Biochemist: The target is a NADAR domain-containing protein from Stentor coeruleus: MEESKPIYFSFGAKAKVIDKSYVFLSNFYESPFTVGGHTYRTVEHYFQSQKTEDEESKFIIINALTPGSAKGLGRKLQIDRELWQQIRVNVMRNAIFLKFSLNPDLKEKLIATGTRDLREFSPRDKFWGGSCKNSQNTLGKIIMSVREELKNHKDNQ

The starting nanobody, numbered sequentially along its chain, is: QVQLVESGGGLVQAGGSLRLSCAASGFTFSLALLYWYRQAPGKEREWVAAISQAGDNTRYADSVKGRFTISRDNAKNTVYLQMNSLKPEDTAVYYCNVKEETPEGSYPQYWGQGTQVTVSA

Structure prediction before any mutation:
């Protein structure tokens, strides 16, 4: 079989390599899901809210009007950064799983990407992003792992 | 100019009820998160309740959960705190608080002057 070209995705960046038909892969994309009595509009709201157990702080992050505002609020939190570094990949994976498992239309779109390489266009973020030479593509790897898990759950059901 | 005016406080016997109101102006009320805080004499100000912009999400401190209900009326620019089954430990000055998301992404907050609630044994 022919190798497929990578899919580069972004919510708002304007580089020509970005395929805008895949914006649904972005953490900023509206993808509501409910867990633990809270509804999260986007993966970004969820991710930033998991930085704190303080209900007051969590409430403002969850109800931020935009995912950009949620990100900004999460960056201002005083947190145990060493602990966060240890758990953030698992937190992101949980968020991505909830997004695609609890939104059937997004699940179908994700599965339709087949085996294509998924890469977040984020030139300044070498850990999460996948657009530069030394980028780890951690977000893209999580999404592809969830894609395979969701295919297998469908087969077992 | 942002203004927050609390009302509805007073003296009530234990087991009784009060409804606090906070009339707001000078900002886009429907885009604001609304909170109630309280401060008893000699104690730190503590969070009591919060309500989201559309009113579809509410949260309460454990000490008041099941007894207090926060609500909002966006047409009247007013937030309420219905306080039932009041206890002497609920005695405090109650403050309305607004956290507004601006178009620039900042979150200024504003406080009312407070209203006294006194619960007698």
């Amino acid at each position: 079989m022919e190798e497929s070209k990578p899919i580069y995705f972004s919510f708002g960046a304007k580089a020509k390599v970005i395929d805008k038909s895949y914006v649904f892969l972005s953490n900023f994309y509206e993808s509501p899901f409910t867990v633990g009595g809270h509804t999260y509009r986007t993966v970004e709201h969820y991710f930033q809210s998991q930085k704190t157990e303080d209900e007051e702080s969590k409430f403002i992050i969850i109800n931020a009007l935009t995912p950009g505002s949620a990100k900004g609020l999460g960056r201002k939190l005083q947190i145990d950064r060493e602990l966060w570094q240890q758990i953030r990949v698992n937190v992101m994976r949980n968020a991505i799983f909830l997004k695609f498992s609890l939104n059937p239309d997004l699940k179908e779109k994700l599965i339709a990407t087949g085996t294509r390489d998924l890469r977040e266009f984020s030139p300044r973020d070498k850990f999460w992003g996948g657009s530069c030479k030394n980028s780890q593509n951690t977000l893209g790897k999580i999404i592809m792992s969830v894609r395979e898990e969701l295919k297998n759950h469908k087969d077992n059901q | 100019q942002v203004q927050l005016v609390e009302s509805g406080g007073g003296l009530v016997q234990a087991g009784g009820s009060l409804r606090l109101s906070c009339a707001a102006s000078g900002f886009t009320f429907s885009l604001a998160l609304l909170y109630w805080y309280r401060q008893a004499p000699g104690k730190e100000r503590e969070w009591v309740a919060a309500i989201s912009q559309a009113g579809d999400n509410t949260r309460y401190a454990d000490s008041v959960k099941g007894r207090f209900t926060i609500s909002r009326d966006n047409a009247k620019n007013t937030v309420y705190l219905q306080m039932n089954s009041l206890k002497p430990e609920d005695t405090a000055v109650y403050y309305c608080n607004v956290k507004e998301e601006t178009p620039e992404g900042s979150y200024p907050q504003y406080w009312g002057q407070g209203t006294q609630v006194t619960v007698s044994a």

Structural biologist: All the structures and binding effects here are computed, not measured.

Biochemist: The first variant is Y35K + T58L + E101D. The binder's Y35 grazes target E56, F59 and I60, and its T58 grazes F59. Its E101 lies against target L65, hydrogen-bonding to that backbone and to S69. Would ordering this give me a better binder?

Structural biologist: No, it is predicted to be far worse. No reliable binding mode emerges, and with three simultaneous mutations, none can be singled out.

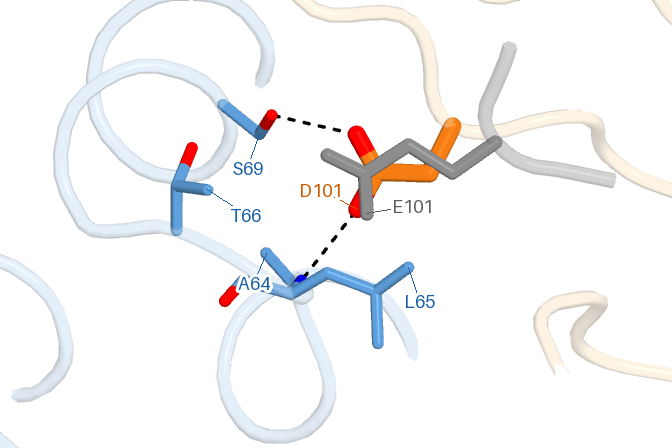
E101D beside target A64, L65, T66 and S69, with the old side chain gray, the new one orange and target residues blue. Dashes in these pictures mark polar contacts in a single prediction; the description keeps to bonds found in a majority of the models.

Biochemist: The binder's Y107, in CDR3, rests against target I60 and L73. Does Y107→R weaken binding?

Structural biologist: Yes, the prediction is weaker, with no dependable placement on the target. Those partners are both hydrophobic, so a charged group probably suits them poorly.

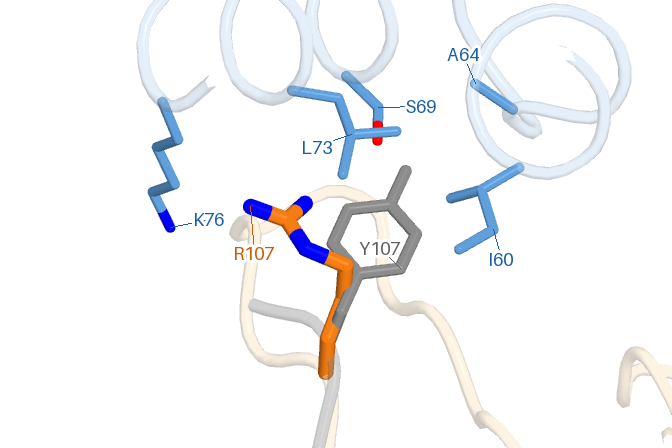
Y107R with target I60, A64, S69, L73 and K76.

Biochemist: Would Y107→D, putting the opposite charge by I60 and L73, leave binding unaffected?

Structural biologist: No, predicted binding drops sharply, and the complex is again uncertain. Aspartate offers little nonpolar surface and is costly to take out of water, which may explain it.

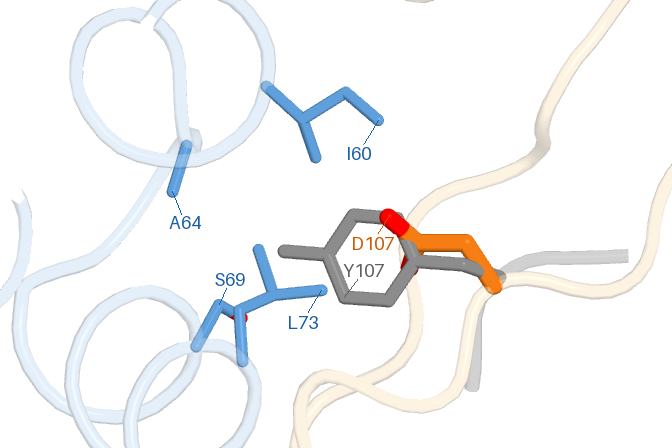
Y107D with target I60, A64, S69 and L73.

Biochemist: In CDR2, Q53 hydrogen-bonds to the backbone of target N63 and touches L65. Would Q53→F give me a better binder?

Structural biologist: No, a much worse one in the prediction, with no trustworthy docking. Phenylalanine could lie against a leucine but cannot make that hydrogen bond, which may be the more valuable contact.

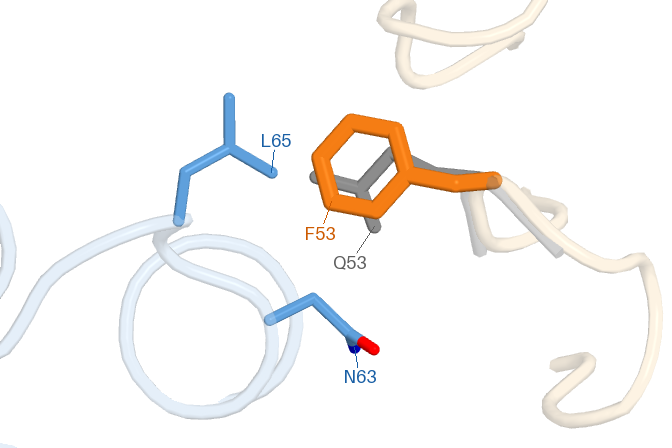
Q53F with target N63 and L65.

Biochemist: Back at the tyrosine touching target I60 and L73, is Y107→K a weaker binder?

Structural biologist: Yes, it is predicted to be far weaker, and its position is unresolved. All three charged replacements lose ground, suggesting that this patch disfavors charge of either sign.

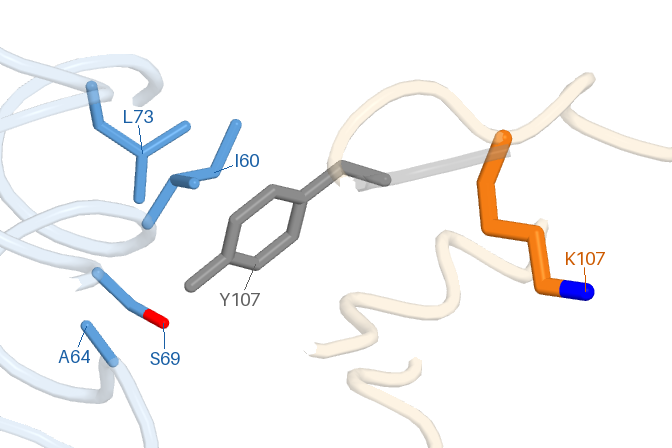
Y107K with target I60, A64, S69 and L73.

Biochemist: Is it true that Y107→W, a larger ring beside the same two residues, leaves binding unaffected?

Structural biologist: Yes, essentially unaffected in the model. Tryptophan keeps I60 and L73 and also reaches target A64. A largely nonpolar side chain seems acceptable here, but the extra surface brings no evident gain.

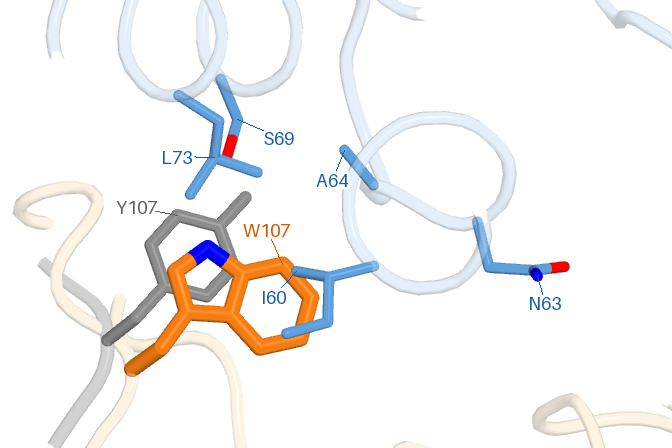
Y107W with target I60, N63, A64, S69 and L73.

Biochemist: K99, in CDR3, leans on target I60. Would K99→M improve on what I have?

Structural biologist: No, it is expected to bind far worse, and no convincing complex forms. Methionine should suit an isoleucine, so that contact doesn't explain it. The lysine's charge may matter, perhaps because the target's acidic E56 is nearby.

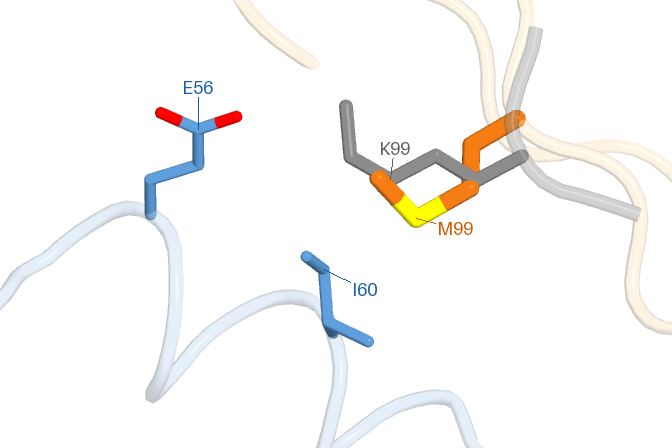
K99M with target E56 and I60.

Biochemist: The binder's E101 hydrogen-bonds to target S69 and the backbone of L65, which it also rests against. Does E101→F weaken binding?

Structural biologist: Yes, it is modelled as weaker, without a settled binding mode. The ring cannot replace the carboxylate's hydrogen bonds, which probably anchor CDR3 to the target loop around L65.

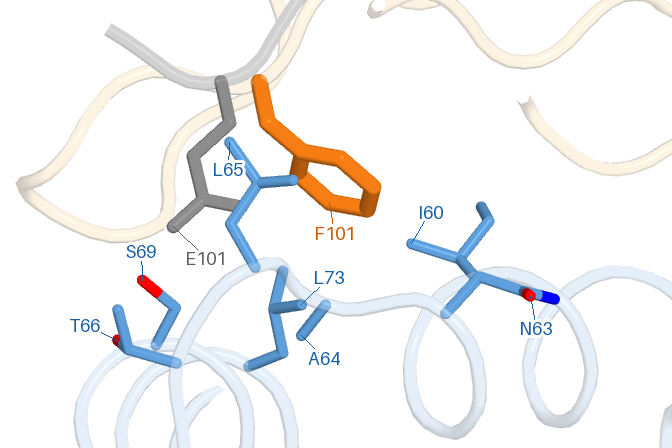
E101F with target I60, N63, A64, L65, T66, S69 and L73.

Biochemist: Y35, assigned to CDR1, only brushes target E56, F59 and I60. Would Y35→L leave binding as it is?

Structural biologist: No, predicted binding rises greatly, and this becomes the current lead. Leucine merely skims E56, so added contact at this position isn't the explanation. Perhaps removing the bulky ring lets the nanobody sit more comfortably against the target helix.

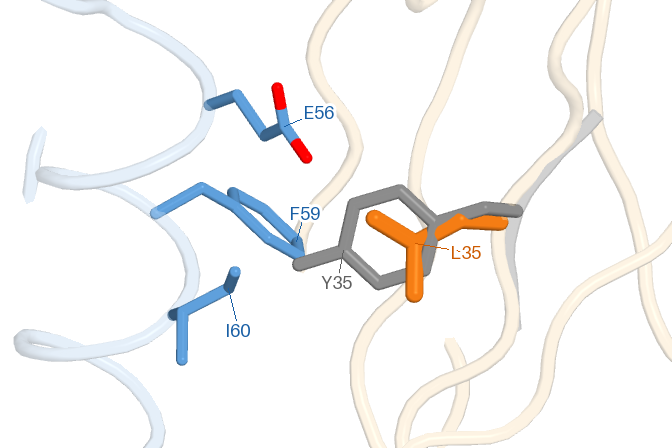
Y35L with target E56, F59 and I60.

Biochemist: In the current lead, CDR2's I51 hardly meets target F59. Would ordering I51→Y get me a better binder?

Structural biologist: No, a worse one by prediction. Tyrosine is just as marginal against F59. Binder L33 and S52 gain contact with F59, but L33 loses target N63, W47 loses E55, and R59 stops lying against H38. The larger residue may shift the binding face unfavorably.

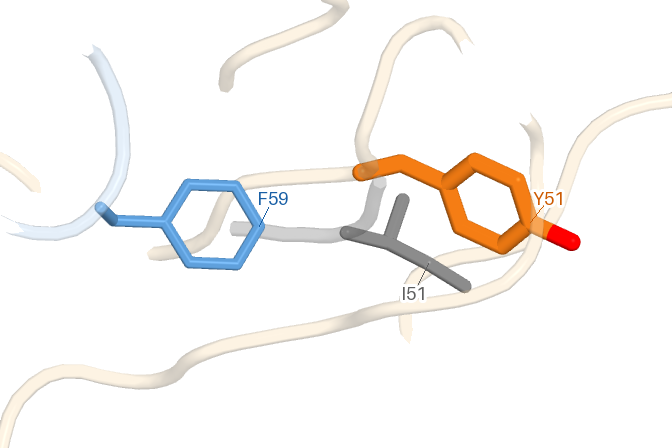
I51Y with target F59.

Biochemist: Its neighbor S52 lightly touches target F59 and N63. Might S52→F make a weaker binder?

Structural biologist: Yes, far weaker in the calculation, with no credible docking. There is probably too little room for a ring between CDR2 and that helix.

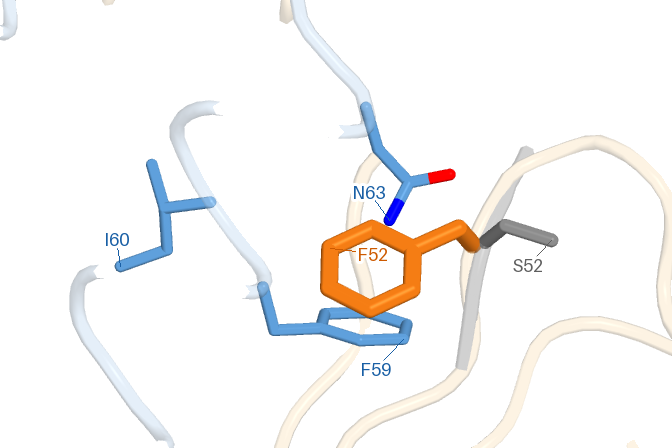
S52F, laid onto the earlier design's pose, with target F59, I60 and N63.

Biochemist: Next is Q53F + G55R + N57D, all in CDR2. Q53 bonds to the target's N63 backbone and touches L65, G55 has no lasting contact, and N57 rests on target F59. Is binding unaffected?

Structural biologist: No, predicted binding drops. F53 keeps L65 but loses the backbone bond, and R55 finds no steady partner. D57 keeps F59 and hydrogen-bonds to N63, while binder L33 and S52 gain contact with F59. Q53→F is the natural suspect, given its earlier result alone, but this variant doesn't isolate it.

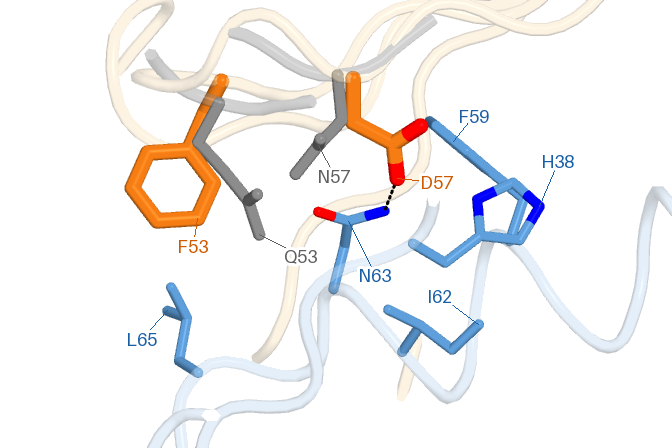
N57D and Q53F with target H38, F59, I62, N63 and L65.

Biochemist: A50, in CDR2, sits against target F59. Would A50→Y give me a better binder?

Structural biologist: No, it is predicted to be much worse, and cannot be placed reliably. Alanine's methyl group likely leaves room for the target's ring, where a tyrosine would crowd it.

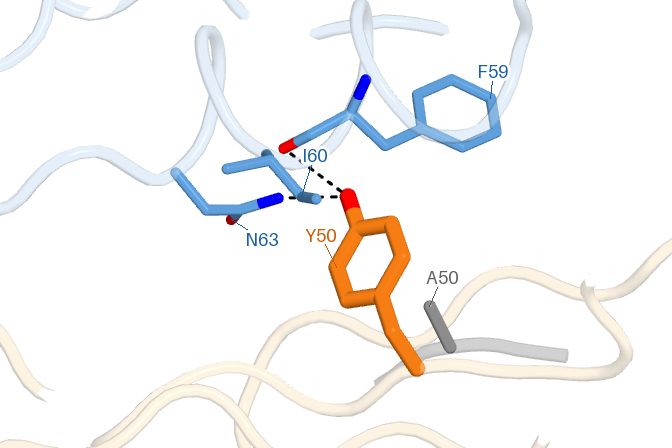
A50Y with target F59, I60 and N63.

Biochemist: Now A50F + R59Q + E101I. A50 touches target F59. The binder's R59 lies against target F59 and H38, hydrogen-bonds to H38 and forms a salt bridge with E55. E101 touches L65 and S69, bonding to S69 and the L65 and T66 backbone. Is this a weaker binder?

Structural biologist: Yes, far weaker as modelled, with no well-defined complex. It adds bulk at position 50, removes the charge for the salt bridge and takes away the carboxylate at 101. Any of these could contribute.

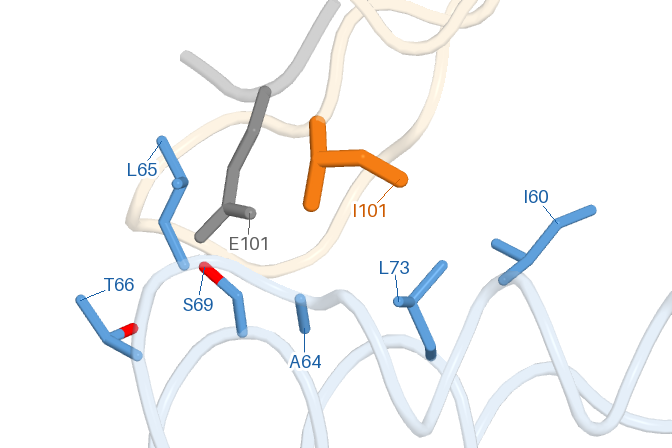
E101I with target I60, A64, L65, T66, S69 and L73.

Biochemist: Consider L35Y + Q53R + G105S. L35 skims target E56, Q53 holds the N63 backbone and touches L65, and G105 in CDR3 has no steady partner. Would binding stay the same?

Structural biologist: No, it is predicted to fall. R53 preserves both of glutamine's interactions, and S105 just grazes target S69. The restored Y35 presses against F59 and I60, while binder L33 loses I60. That fits the idea of tyrosine getting in the way, though the other mutations may share the blame.

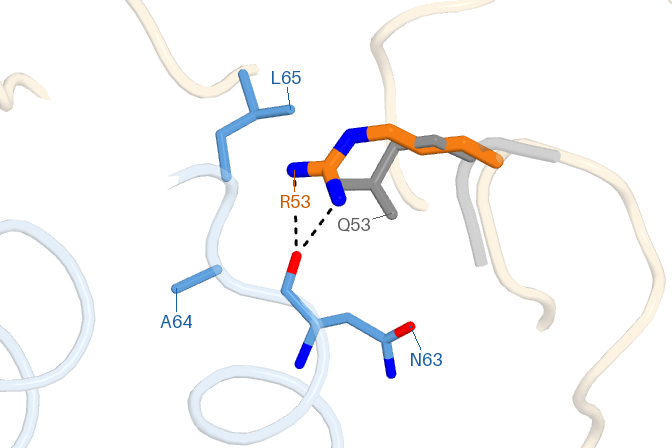
Q53R with target N63, A64 and L65.

Biochemist: In A32S + N57D + E100V, only N57 starts with a steady contact, against target F59. A32 in CDR1 and E100 in CDR3 have none. Would this be a better binder to order?

Structural biologist: Yes, it is predicted to be better and becomes the current lead, keeping L35. D57 stays against F59 and hydrogen-bonds to target N63, whose amide is a suitable donor for a carboxylate. Binder L33 and S52 also engage F59. But those same gains appear in the weaker variant containing N57→D. S32 and V100 make no steady contact yet could influence loop shape, so the credit belongs to the set.

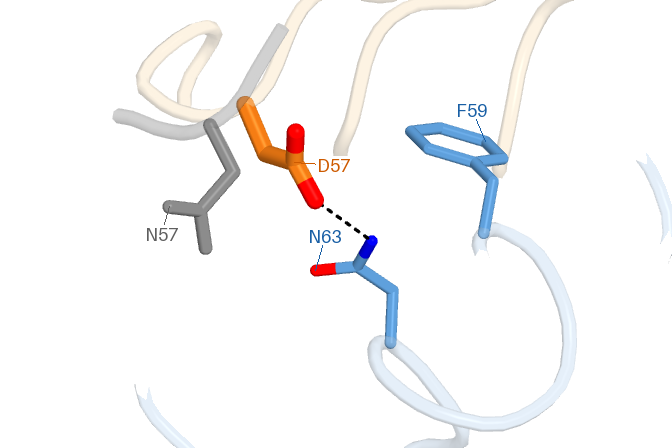
N57D with target F59 and N63.

Biochemist: E101 now touches target L65 and S69, hydrogen-bonding to the L65 and T66 backbone and to the T66 and S69 side chains. Does E101→D alone weaken binding?

Structural biologist: Not weaker, just about equivalent in the prediction, so the current lead keeps glutamate. The shorter aspartate loses T66 but still touches L65 and bonds to its backbone and to S69. Those bonds may be enough. This also hints that E101→D isn't the main trouble in the first variant, though the background differs.

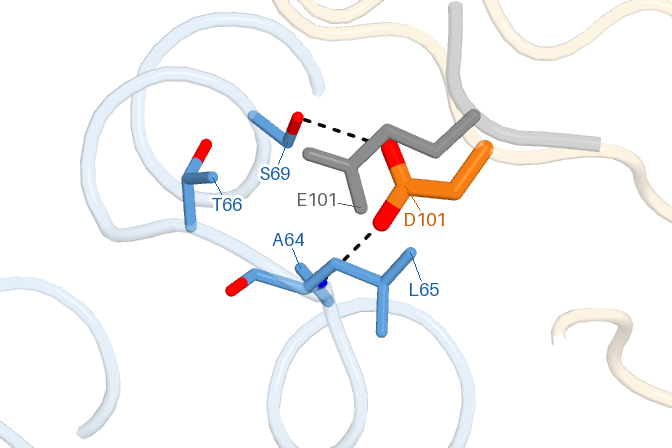
E101D with target A64, L65, T66 and S69.

Biochemist: Y107 still lies against target I60 and L73. Is it true that Y107→V leaves binding unaffected?

Structural biologist: No, predicted binding rises, making this the current lead. Valine keeps L73 and gives up I60. Meanwhile binder E101 gains contact with target A64, and the backbone of binder G105 hydrogen-bonds to S69. A compact nonpolar residue may let CDR3 settle closer, without the charge that seems unwelcome here.

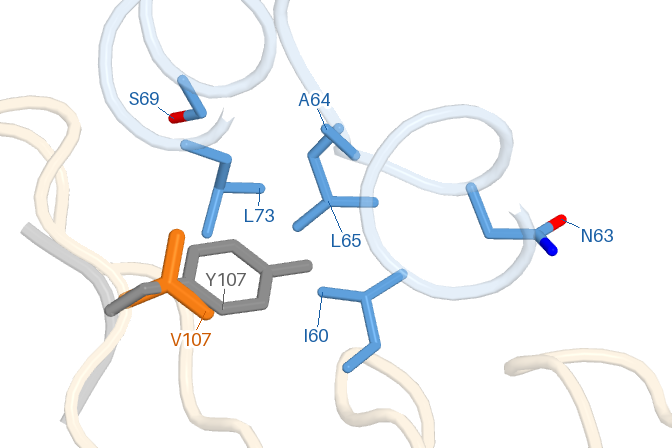
Y107V with target I60, N63, A64, L65, S69 and L73.

Biochemist: Which design comes out best overall?

Structural biologist: That one, carrying A32S + Y35L + N57D + E100V + Y107V. It is predicted to bind far better than the start, and its interface is modelled with confidence. Its sequence is: QVQLVESGGGLVQAGGSLRLSCAASGFTFSLSLLLWYRQAPGKEREWVAAISQAGDDTRYADSVKGRFTISRDNAKNTVYLQMNSLKPEDTAVYYCNVKVETPEGSVPQYWGQGTQVTVSA

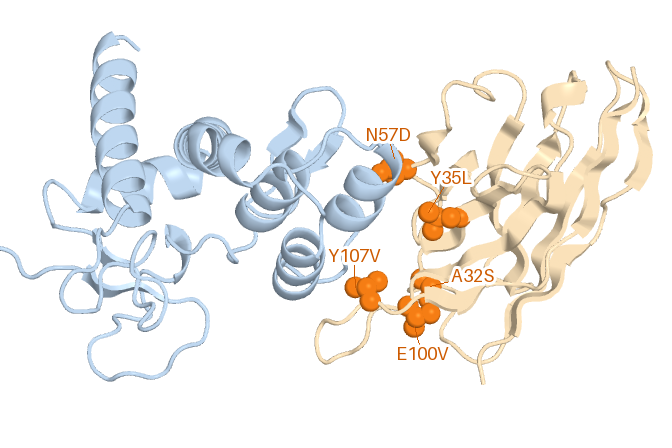
The final complex, with the target pale blue, the binder pale orange and side chains that differ from the start as orange spheres.

Biochemist: So what does this target want from a binder?

Structural biologist: The predictions favor a close fit along the target helix bearing E55, E56, F59, I60 and N63. Its F59 is surrounded by binder L33, A50, S52, D57 and R59, with small residues preferred at 50 and 52. Binder L33 and K99 cover I60, and lysine fares much better than methionine at 99. Framework Y37 hydrogen-bonds to E56, and W47 lies against E55 and E56, though neither is tested by mutation.

Polar contacts accompany this packing. Binder R59 pairs with target E55 and H38, D57 bonds to N63, and Q53 bonds to the N63 backbone. Position 101 appears to need a carboxylate for the L65 loop and S69, with glutamate and aspartate about equal, while the G105 backbone also holds S69.

The clearest single gains come from smaller nonpolar side chains: leucine at 35, and valine at 107 facing target L73. The predictions argue against charge at 107, phenylalanine in place of the hydrogen-bonding residues at 53 and 101, and aromatic bulk at 50, 51 or 52.